Minibinder edits against a DjlA N-terminal domain-containing protein

Target sequence: MLNHILDWARGDARPVADDTTLRRAVAALLMEAARVDDSLDEPESERIQTLLAWRFRLGPFEAAQLGAEAERASDGAVSWHALTHTIREHCDEPARIRIVEMLWDVILADGNIDDLEANLMRRVAALLFVSDADSGAARRRVLARNGATAAANGEPE

Starting binder sequence: GREEVRKMLIELMEEIMELVHKVMDGKFEGTLDREKSEKEIEKLKKKYAKIVKKIEDEGVEEDELMINLKVQSKKYLNNMLN

Modelled complex:
Amino acid sequence: MLNHILDWARGDARPVADDTTLRRAVAALLMEAARVDDSLDEPESERIQTLLAWRFRLGPFEAAQLGAEAERASDGAVSWHALTHTIREHCDEPARIRIVEMLWDVILADGNIDDLEANLMRRVAALLFVSDADSGAARRRVLARNGATAAANGEPE
Amino acid sequence: GREEVRKMLIELMEEIMELVHKVMDGKFEGTLDREKSEKEIEKLKKKYAKIVKKIEDEGVEEDELMINLKVQSKKYLNNMLN
């Protein structure tokens, strides 16, 4: 049975080279990063949905279908090596760094990470051939954005 | 009727996706104008509310696409700046 996320690529898509396979891998990677210690919650799911719509420049039908399919999250076993291998095959270094930044965006959404999440990110960045320096810079960009957002909303950080 | 509302929902999602792209580009580039973005989001939230009220007032029977557009439009609008 085809994954519902996989079906969202069928319309009048604006293709990027091998876009369906890359979309699947990125979506799965983001969802598994959000689920590292338990189930995917609604705010995390909605953040992933927005990241994917942006990264893949989705039109209205794709965006409507992606959101509905993301709510029916896959429960299959996930191979981090297979997902990161797919991303390496389809993405140059700037694109891989952008995906690491998206992962940081998901993981840091609540402002803090534990040792489990930090170890996951170190492993995933390594599997994507993204240096510690580039991953650290991406993390710092996310933290700066989160600090700016909290200040604009009047929230303490 | 149904066809009119379906078209309104499609057009709203087109506008939402344009705004998502602009907001997220600005967010990742460090050029986000949050105050301007909030105003644009509120404008689209008002359009959303008018469409939902029209569905309720006219008893429009929604198909699967319309339901998805309605539910997902609200989610994008509520979370775009998070």

The target was a bacterial co-chaperone DjlA N-terminal domain-containing protein, possibly just one domain of it. The 82-residue minibinder met it mainly through binder helices 1 and 3. The site ran from a largely hydrophobic patch at target Pro60, Phe61 and Ala64, past Trp54 and Arg57, to a pocket lined by Leu51, Trp54, Arg98, Glu101, Met102 and Arg145. All structures and effects on binding described here came from computation, not experiment. Each design was made by editing the parent sequence, meaning the best binder up to that point, and was ranked against it.

1. Changing phenylalanine 28 to leucine, in helix 1, had a strongly negative predicted effect. The ring had occupied the pocket formed by target Leu51, Trp54, Arg98, Glu101, Met102 and Arg145, and with leucine the binder could not be placed reliably. Leucine is also hydrophobic, so the pocket probably needed the size or flat face of a ring.

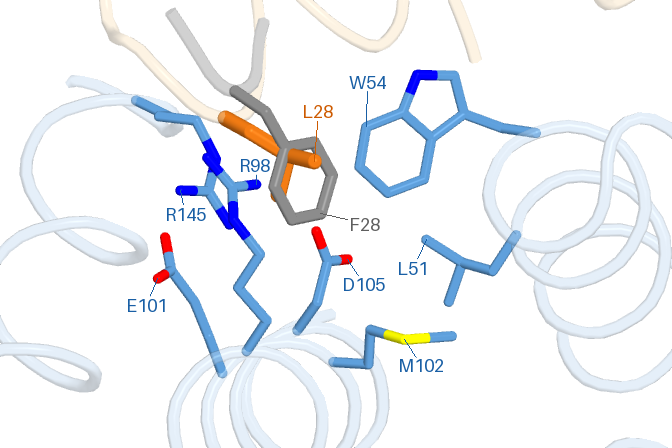
Phenylalanine 28 to leucine, with the old side chain in gray, the new one in orange and target residues, including Leu51, Trp54 and Met102, in blue. Each close-up shows one of several predicted models, with close polar atoms joined by dashes; the text counts only contacts that most of the models share.

2. With isoleucine 10 to phenylalanine, in helix 1, the ranking was essentially unchanged, and the edit was not kept. Ile10 had touched target Phe61, whereas the new ring lay against target Pro60. Binder Gln72 and Tyr76 also lost their hydrogen bonds to target Gln49. The larger side chain seemed to exchange contacts without a net gain.

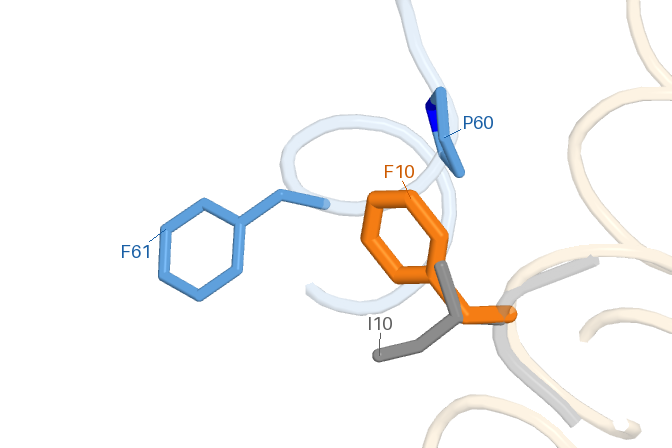
Isoleucine 10 to phenylalanine, beside target Pro60 and Phe61.

3. The design carrying phenylalanine 28 to isoleucine ranked far worse. No dependable binding mode remained once the ring was removed from its place among target Leu51, Trp54 and Met102. Two differently branched aliphatic residues had now fared alike, suggesting that hydrophobicity alone did not satisfy this pocket.

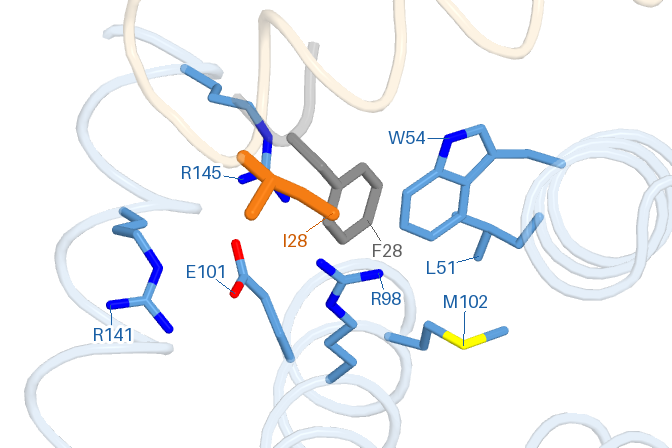
Phenylalanine 28 to isoleucine, among target residues including Leu51, Trp54, Met102 and Arg145.

4. Valine 20 to methionine in helix 1 and tyrosine 76 to lysine in helix 3 together had a large negative predicted effect. Val20 had rested on target Trp54. Tyr76 had contacted target Gln49, Ala53 and Ala63, with hydrogen bonds to Gln49 and the Ala63 backbone. The new complex was too uncertain to interpret. A flexible, charged lysine may have replaced that ring poorly, although the longer methionine could also have been responsible.

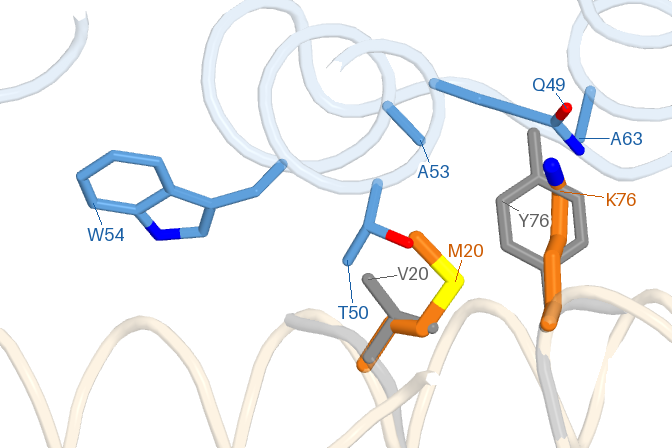
Tyrosine 76 to lysine and valine 20 to methionine, overlaid on the parent's pose near target Gln49, Ala53, Trp54 and Ala63.

5. Editing methionine 24 to arginine and aspartate 25 to histidine, both in helix 1, gave a design that ranked much worse. Met24 had lain against target Thr50, Leu51 and Trp54, while Asp25 had formed a hydrogen bond to target Trp54 and a salt bridge with Arg57. The edited binder found no convincing position. Adding a positive charge and removing a negative one plausibly clashed with this arginine-rich surface, but neither edit was tested alone.

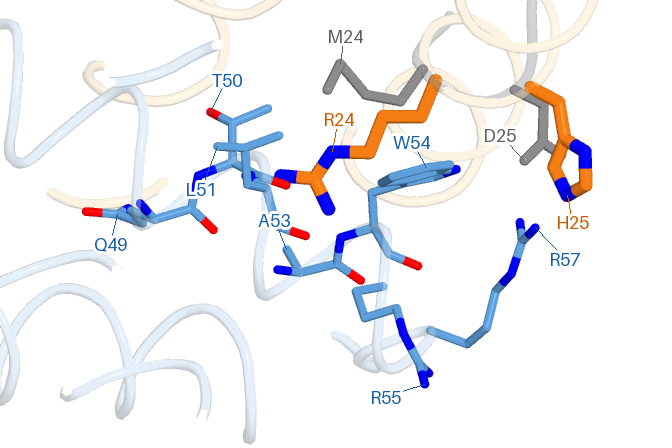
Methionine 24 to arginine and aspartate 25 to histidine, overlaid on the parent's pose near target Thr50, Leu51, Trp54 and Arg57.

6. For methionine 17 to tyrosine in helix 1 with valine 71 to arginine in helix 3, the predicted effect was strongly negative. Met17 had touched target Ala63, and Val71 had made no lasting target contact. No trustworthy model of the new interface emerged. Tyrosine may have crowded the interface, or arginine may have disturbed the binder's own fold.

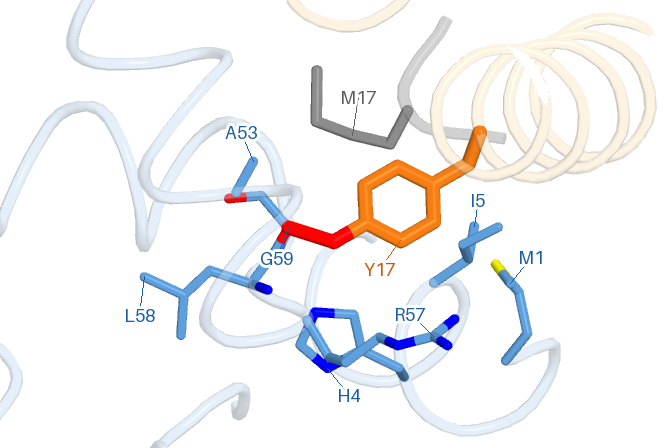
Methionine 17 to tyrosine, with target residues including Met1, Ile5, Ala53 and Arg57.

7. Methionine 24 to glutamate with phenylalanine 28 to tyrosine, both in helix 1, ranked better, and this design became the parent sequence. Tyr28 kept the phenylalanine's pocket contacts and added a hydrogen bond to target Asp105. Glu24 stayed against target Thr50 and Trp54, left Leu51 and formed a salt bridge with Arg47, though it sat near the like charge of Asp105. The binder also shifted: its Met13, Glu14 and Met17 gained contacts with target Trp8, Ile5 and Pro60, respectively, while its Ile10, Met13 and Glu14 lost those with target Phe61, Ala63 and Pro60. Keeping the ring while adding a hydroxyl was a plausible source of the gain, but the edits were not separated.

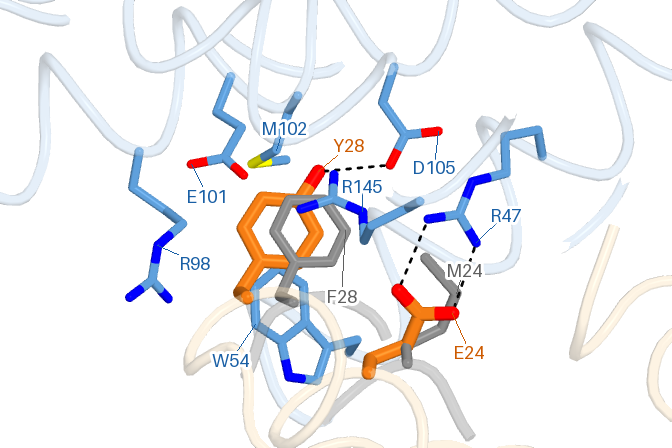
Phenylalanine 28 to tyrosine and methionine 24 to glutamate, with target residues including Arg47, Trp54, Met102 and Asp105.

8. Changing glutamate 14 to leucine and glutamate 24 to valine, in helix 1, had a large negative predicted effect. Glu14 had contacted target Ile5 and Trp8, and Glu24 had paired with target Arg47 while touching Thr50 and Trp54. The binder's placement became unreliable. A short, branched valine may have offered neither glutamate's salt bridge nor methionine's reach, though the leucine could equally have done the damage.

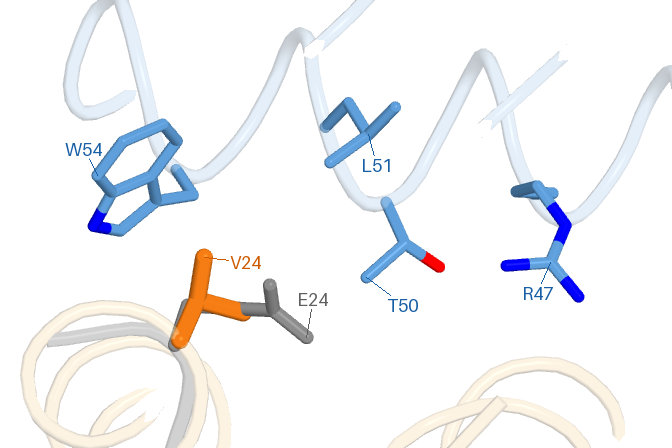
Glutamate 24 to valine, beside target Arg47, Thr50, Leu51 and Trp54.

9. The design with lysine 27 to tyrosine in helix 1 and glutamine 72 to valine in helix 3 ranked far worse. Lys27 had sat near the like charge of target Arg47 and leaned on target Arg145, to which its backbone was hydrogen-bonded. Gln72 had bonded to target Gln49 and touched Phe61. Without a credible new complex the cause stayed open, but any relief of charge repulsion was evidently not enough.

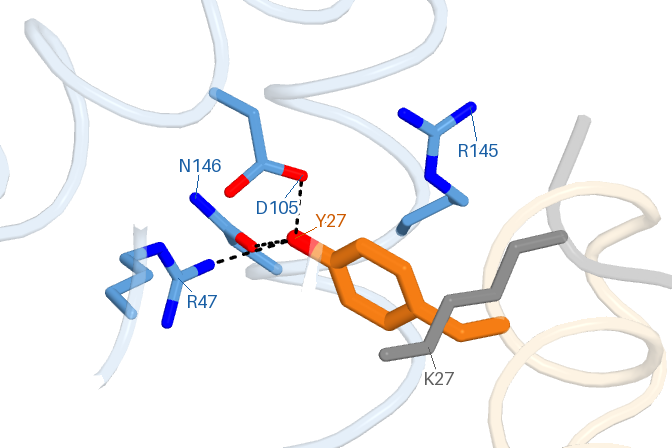
Lysine 27 to tyrosine, near target Arg47, Asp105, Arg145 and Asn146.

10. Histidine 21 to phenylalanine, in helix 1, had a positive predicted effect and was carried forward. His21 had contacted target Trp54 and Arg57, and Phe21 kept both while also reaching target Ala53. Elsewhere, binder Lys75 gained a hydrogen bond to target Gln49, binder Met13 left target Trp8, and binder Lys27 lost its backbone bond to target Arg145. The gain belonged to this single edit, probably because a larger, less polar ring better covered the alanine, the tryptophan and the arginine's aliphatic stem.

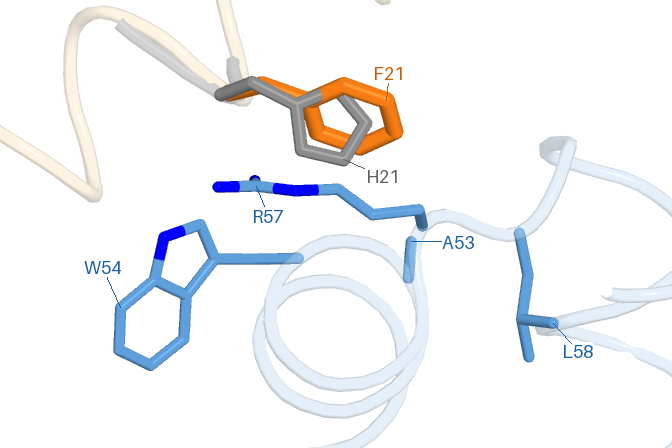
Histidine 21 to phenylalanine, beside target Ala53, Trp54, Arg57 and Leu58.

11. With valine 20 to glutamate and phenylalanine 21 to alanine, in helix 1, the design ranked much worse. Val20 had only grazed target Thr50, but Phe21 had covered target Ala53, Trp54 and Arg57. No well-defined complex was predicted. Losing the ring was a likely cause, in line with design 10, although the new charge beside it may have contributed.

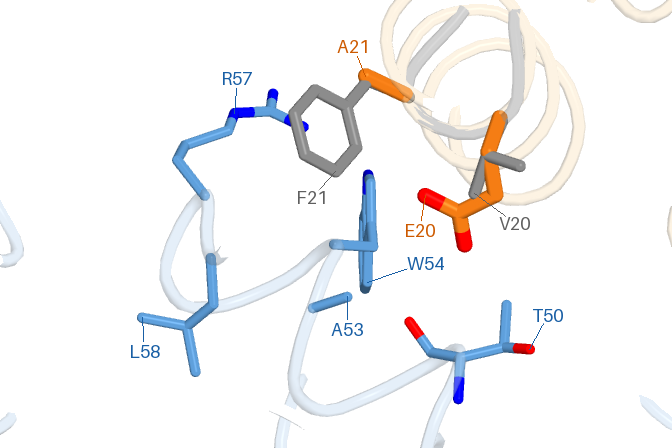
Phenylalanine 21 to alanine and valine 20 to glutamate, overlaid on the parent's pose near target Thr50, Ala53, Trp54 and Arg57.

12. The predicted effect of arginine 34 to tryptophan, in helix 2, was strongly negative. Arg34 had hydrogen-bonded to target Thr149 and lain along Thr149 and Ala152. The tryptophan made no persistent target contact, and the binder adopted a different pose. A rigid, bulky ring apparently could not stand in for a long, flexible side chain with a polar tip.

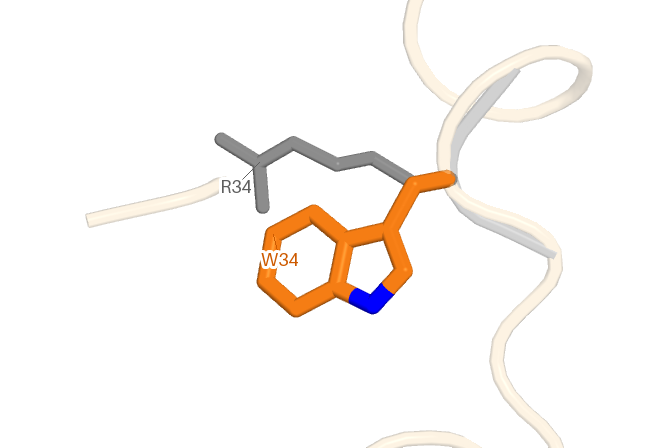
Arginine 34 to tryptophan, with the parent binder overlaid on the new pose and no target residue near enough to draw.

13. Methionine 13 to phenylalanine in helix 1, combined with glutamine 72 to aspartate in helix 3, ranked far worse. Both original residues had touched target Pro60, and Gln72 had also contacted target Phe61 and bonded to Gln49. The new contacts could not be modelled reliably. A short, charged aspartate probably suited this hydrophobic patch poorly, but crowding by the new ring was also possible.

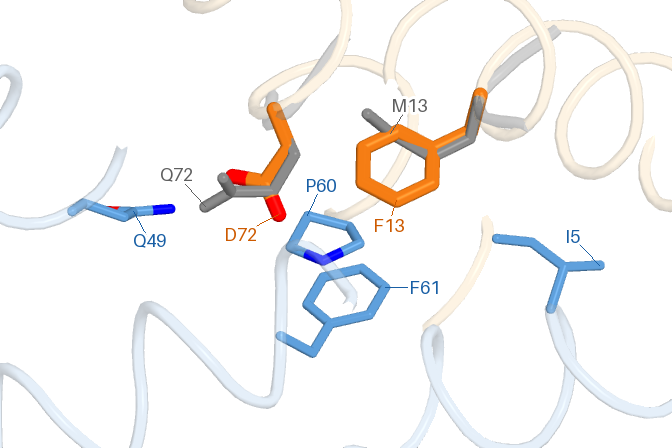
Methionine 13 to phenylalanine and glutamine 72 to aspartate, overlaid on the parent's pose near target Ile5, Gln49, Pro60 and Phe61.

14. Glutamate 24 to methionine in helix 1 and glutamine 72 to phenylalanine in helix 3 had a positive predicted effect, and both entered the parent sequence. The restored Met24 kept the contacts with target Thr50 and Trp54 without the salt bridge to Arg47. Phe72 gave up the hydrogen bond to target Gln49, kept Pro60 and Phe61, and added Ala64. Binder Lys27 regained its backbone bond to target Arg145 and no longer sat close to Arg47. Better hydrophobic coverage may have outweighed the lost polar interactions, though neither edit could be credited alone.

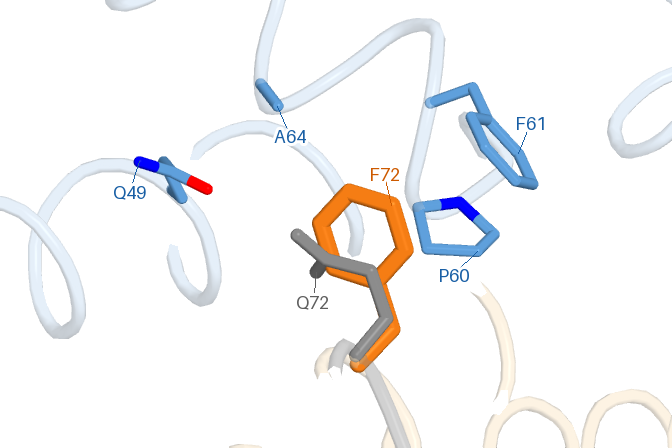
Glutamine 72 to phenylalanine, beside target Gln49, Pro60, Phe61 and Ala64.

15. Leucine 69 to valine in helix 3, with asparagine 82 to threonine at the binder's C-terminus, ranked about level with the parent sequence, which was retained. Val69 still touched target Phe61. Asn82 had only brushed target Arg47, Thr149 and Asn153, and threonine brushed just Arg47. Binder Leu81 lost its backbone hydrogen bond to target Thr149. The preserved hydrophobic contact and the marginal role of the terminus may explain the tolerance.

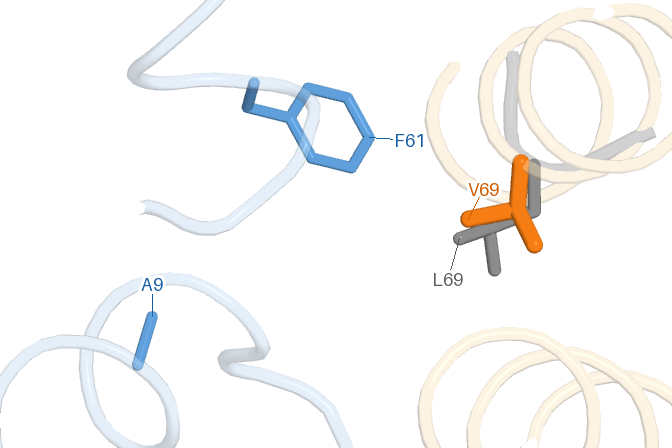
Leucine 69 to valine, near target Ala9 and Phe61.

16. The design with lysine 27 to glutamine in helix 1 and tyrosine 76 to tryptophan in helix 3 ranked worse and was not kept. Gln27 preserved the interactions with target Arg145 and added a hydrogen bond to target Arg47, which binder Met24 now also touched. Trp76 met target Thr50 and Pro60, as the tyrosine had. Binder Leu81 lost its backbone bond to target Thr149, but that loss had been tolerated in design 15, so the contacts did not explain the decline.

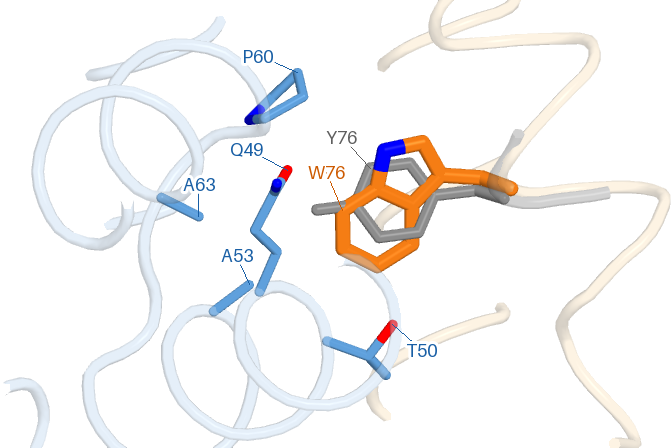
Tyrosine 76 to tryptophan, with target Gln49, Thr50, Ala53, Pro60 and Ala63.

Design 14 was the best overall. It ranked far better than the starting binder, and its interface was predicted with confidence. Because position 24 had returned to methionine, its net edits were histidine 21 to phenylalanine, phenylalanine 28 to tyrosine and glutamine 72 to phenylalanine.

Final binder sequence: GREEVRKMLIELMEEIMELVFKVMDGKYEGTLDREKSEKEIEKLKKKYAKIVKKIEDEGVEEDELMINLKVFSKKYLNNMLN

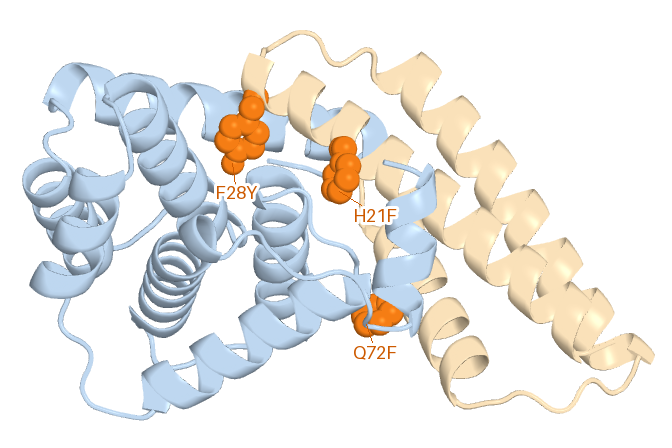
The whole final complex, with the target in pale blue, the binder in pale orange and the side chains that differ from the start as orange spheres.

The predictions favored a binder with aromatic side chains spread along the site. Binder position 28 needed a ring in the pocket around target Leu51, Trp54 and Met102, where tyrosine could also bond to Asp105. At binder position 21, phenylalanine over target Ala53, Trp54 and Arg57 was the only improvement traced to a single edit. Binder Phe72, on target Pro60, Phe61 and Ala64, was favored jointly with binder Met24, on target Thr50 and Trp54. The best design also kept binder Arg34 bonded to target Thr149, binder Asp25 paired with target Arg57, and binder Tyr76 against target Thr50 and Pro60.

The predictions argued most directly against leucine or isoleucine at binder position 28 and tryptophan at 34. Less certainly, because the edits came in pairs, they disfavored alanine at 21, arginine or valine at 24, histidine at 25, valine or aspartate at 72, and lysine or tryptophan at 76.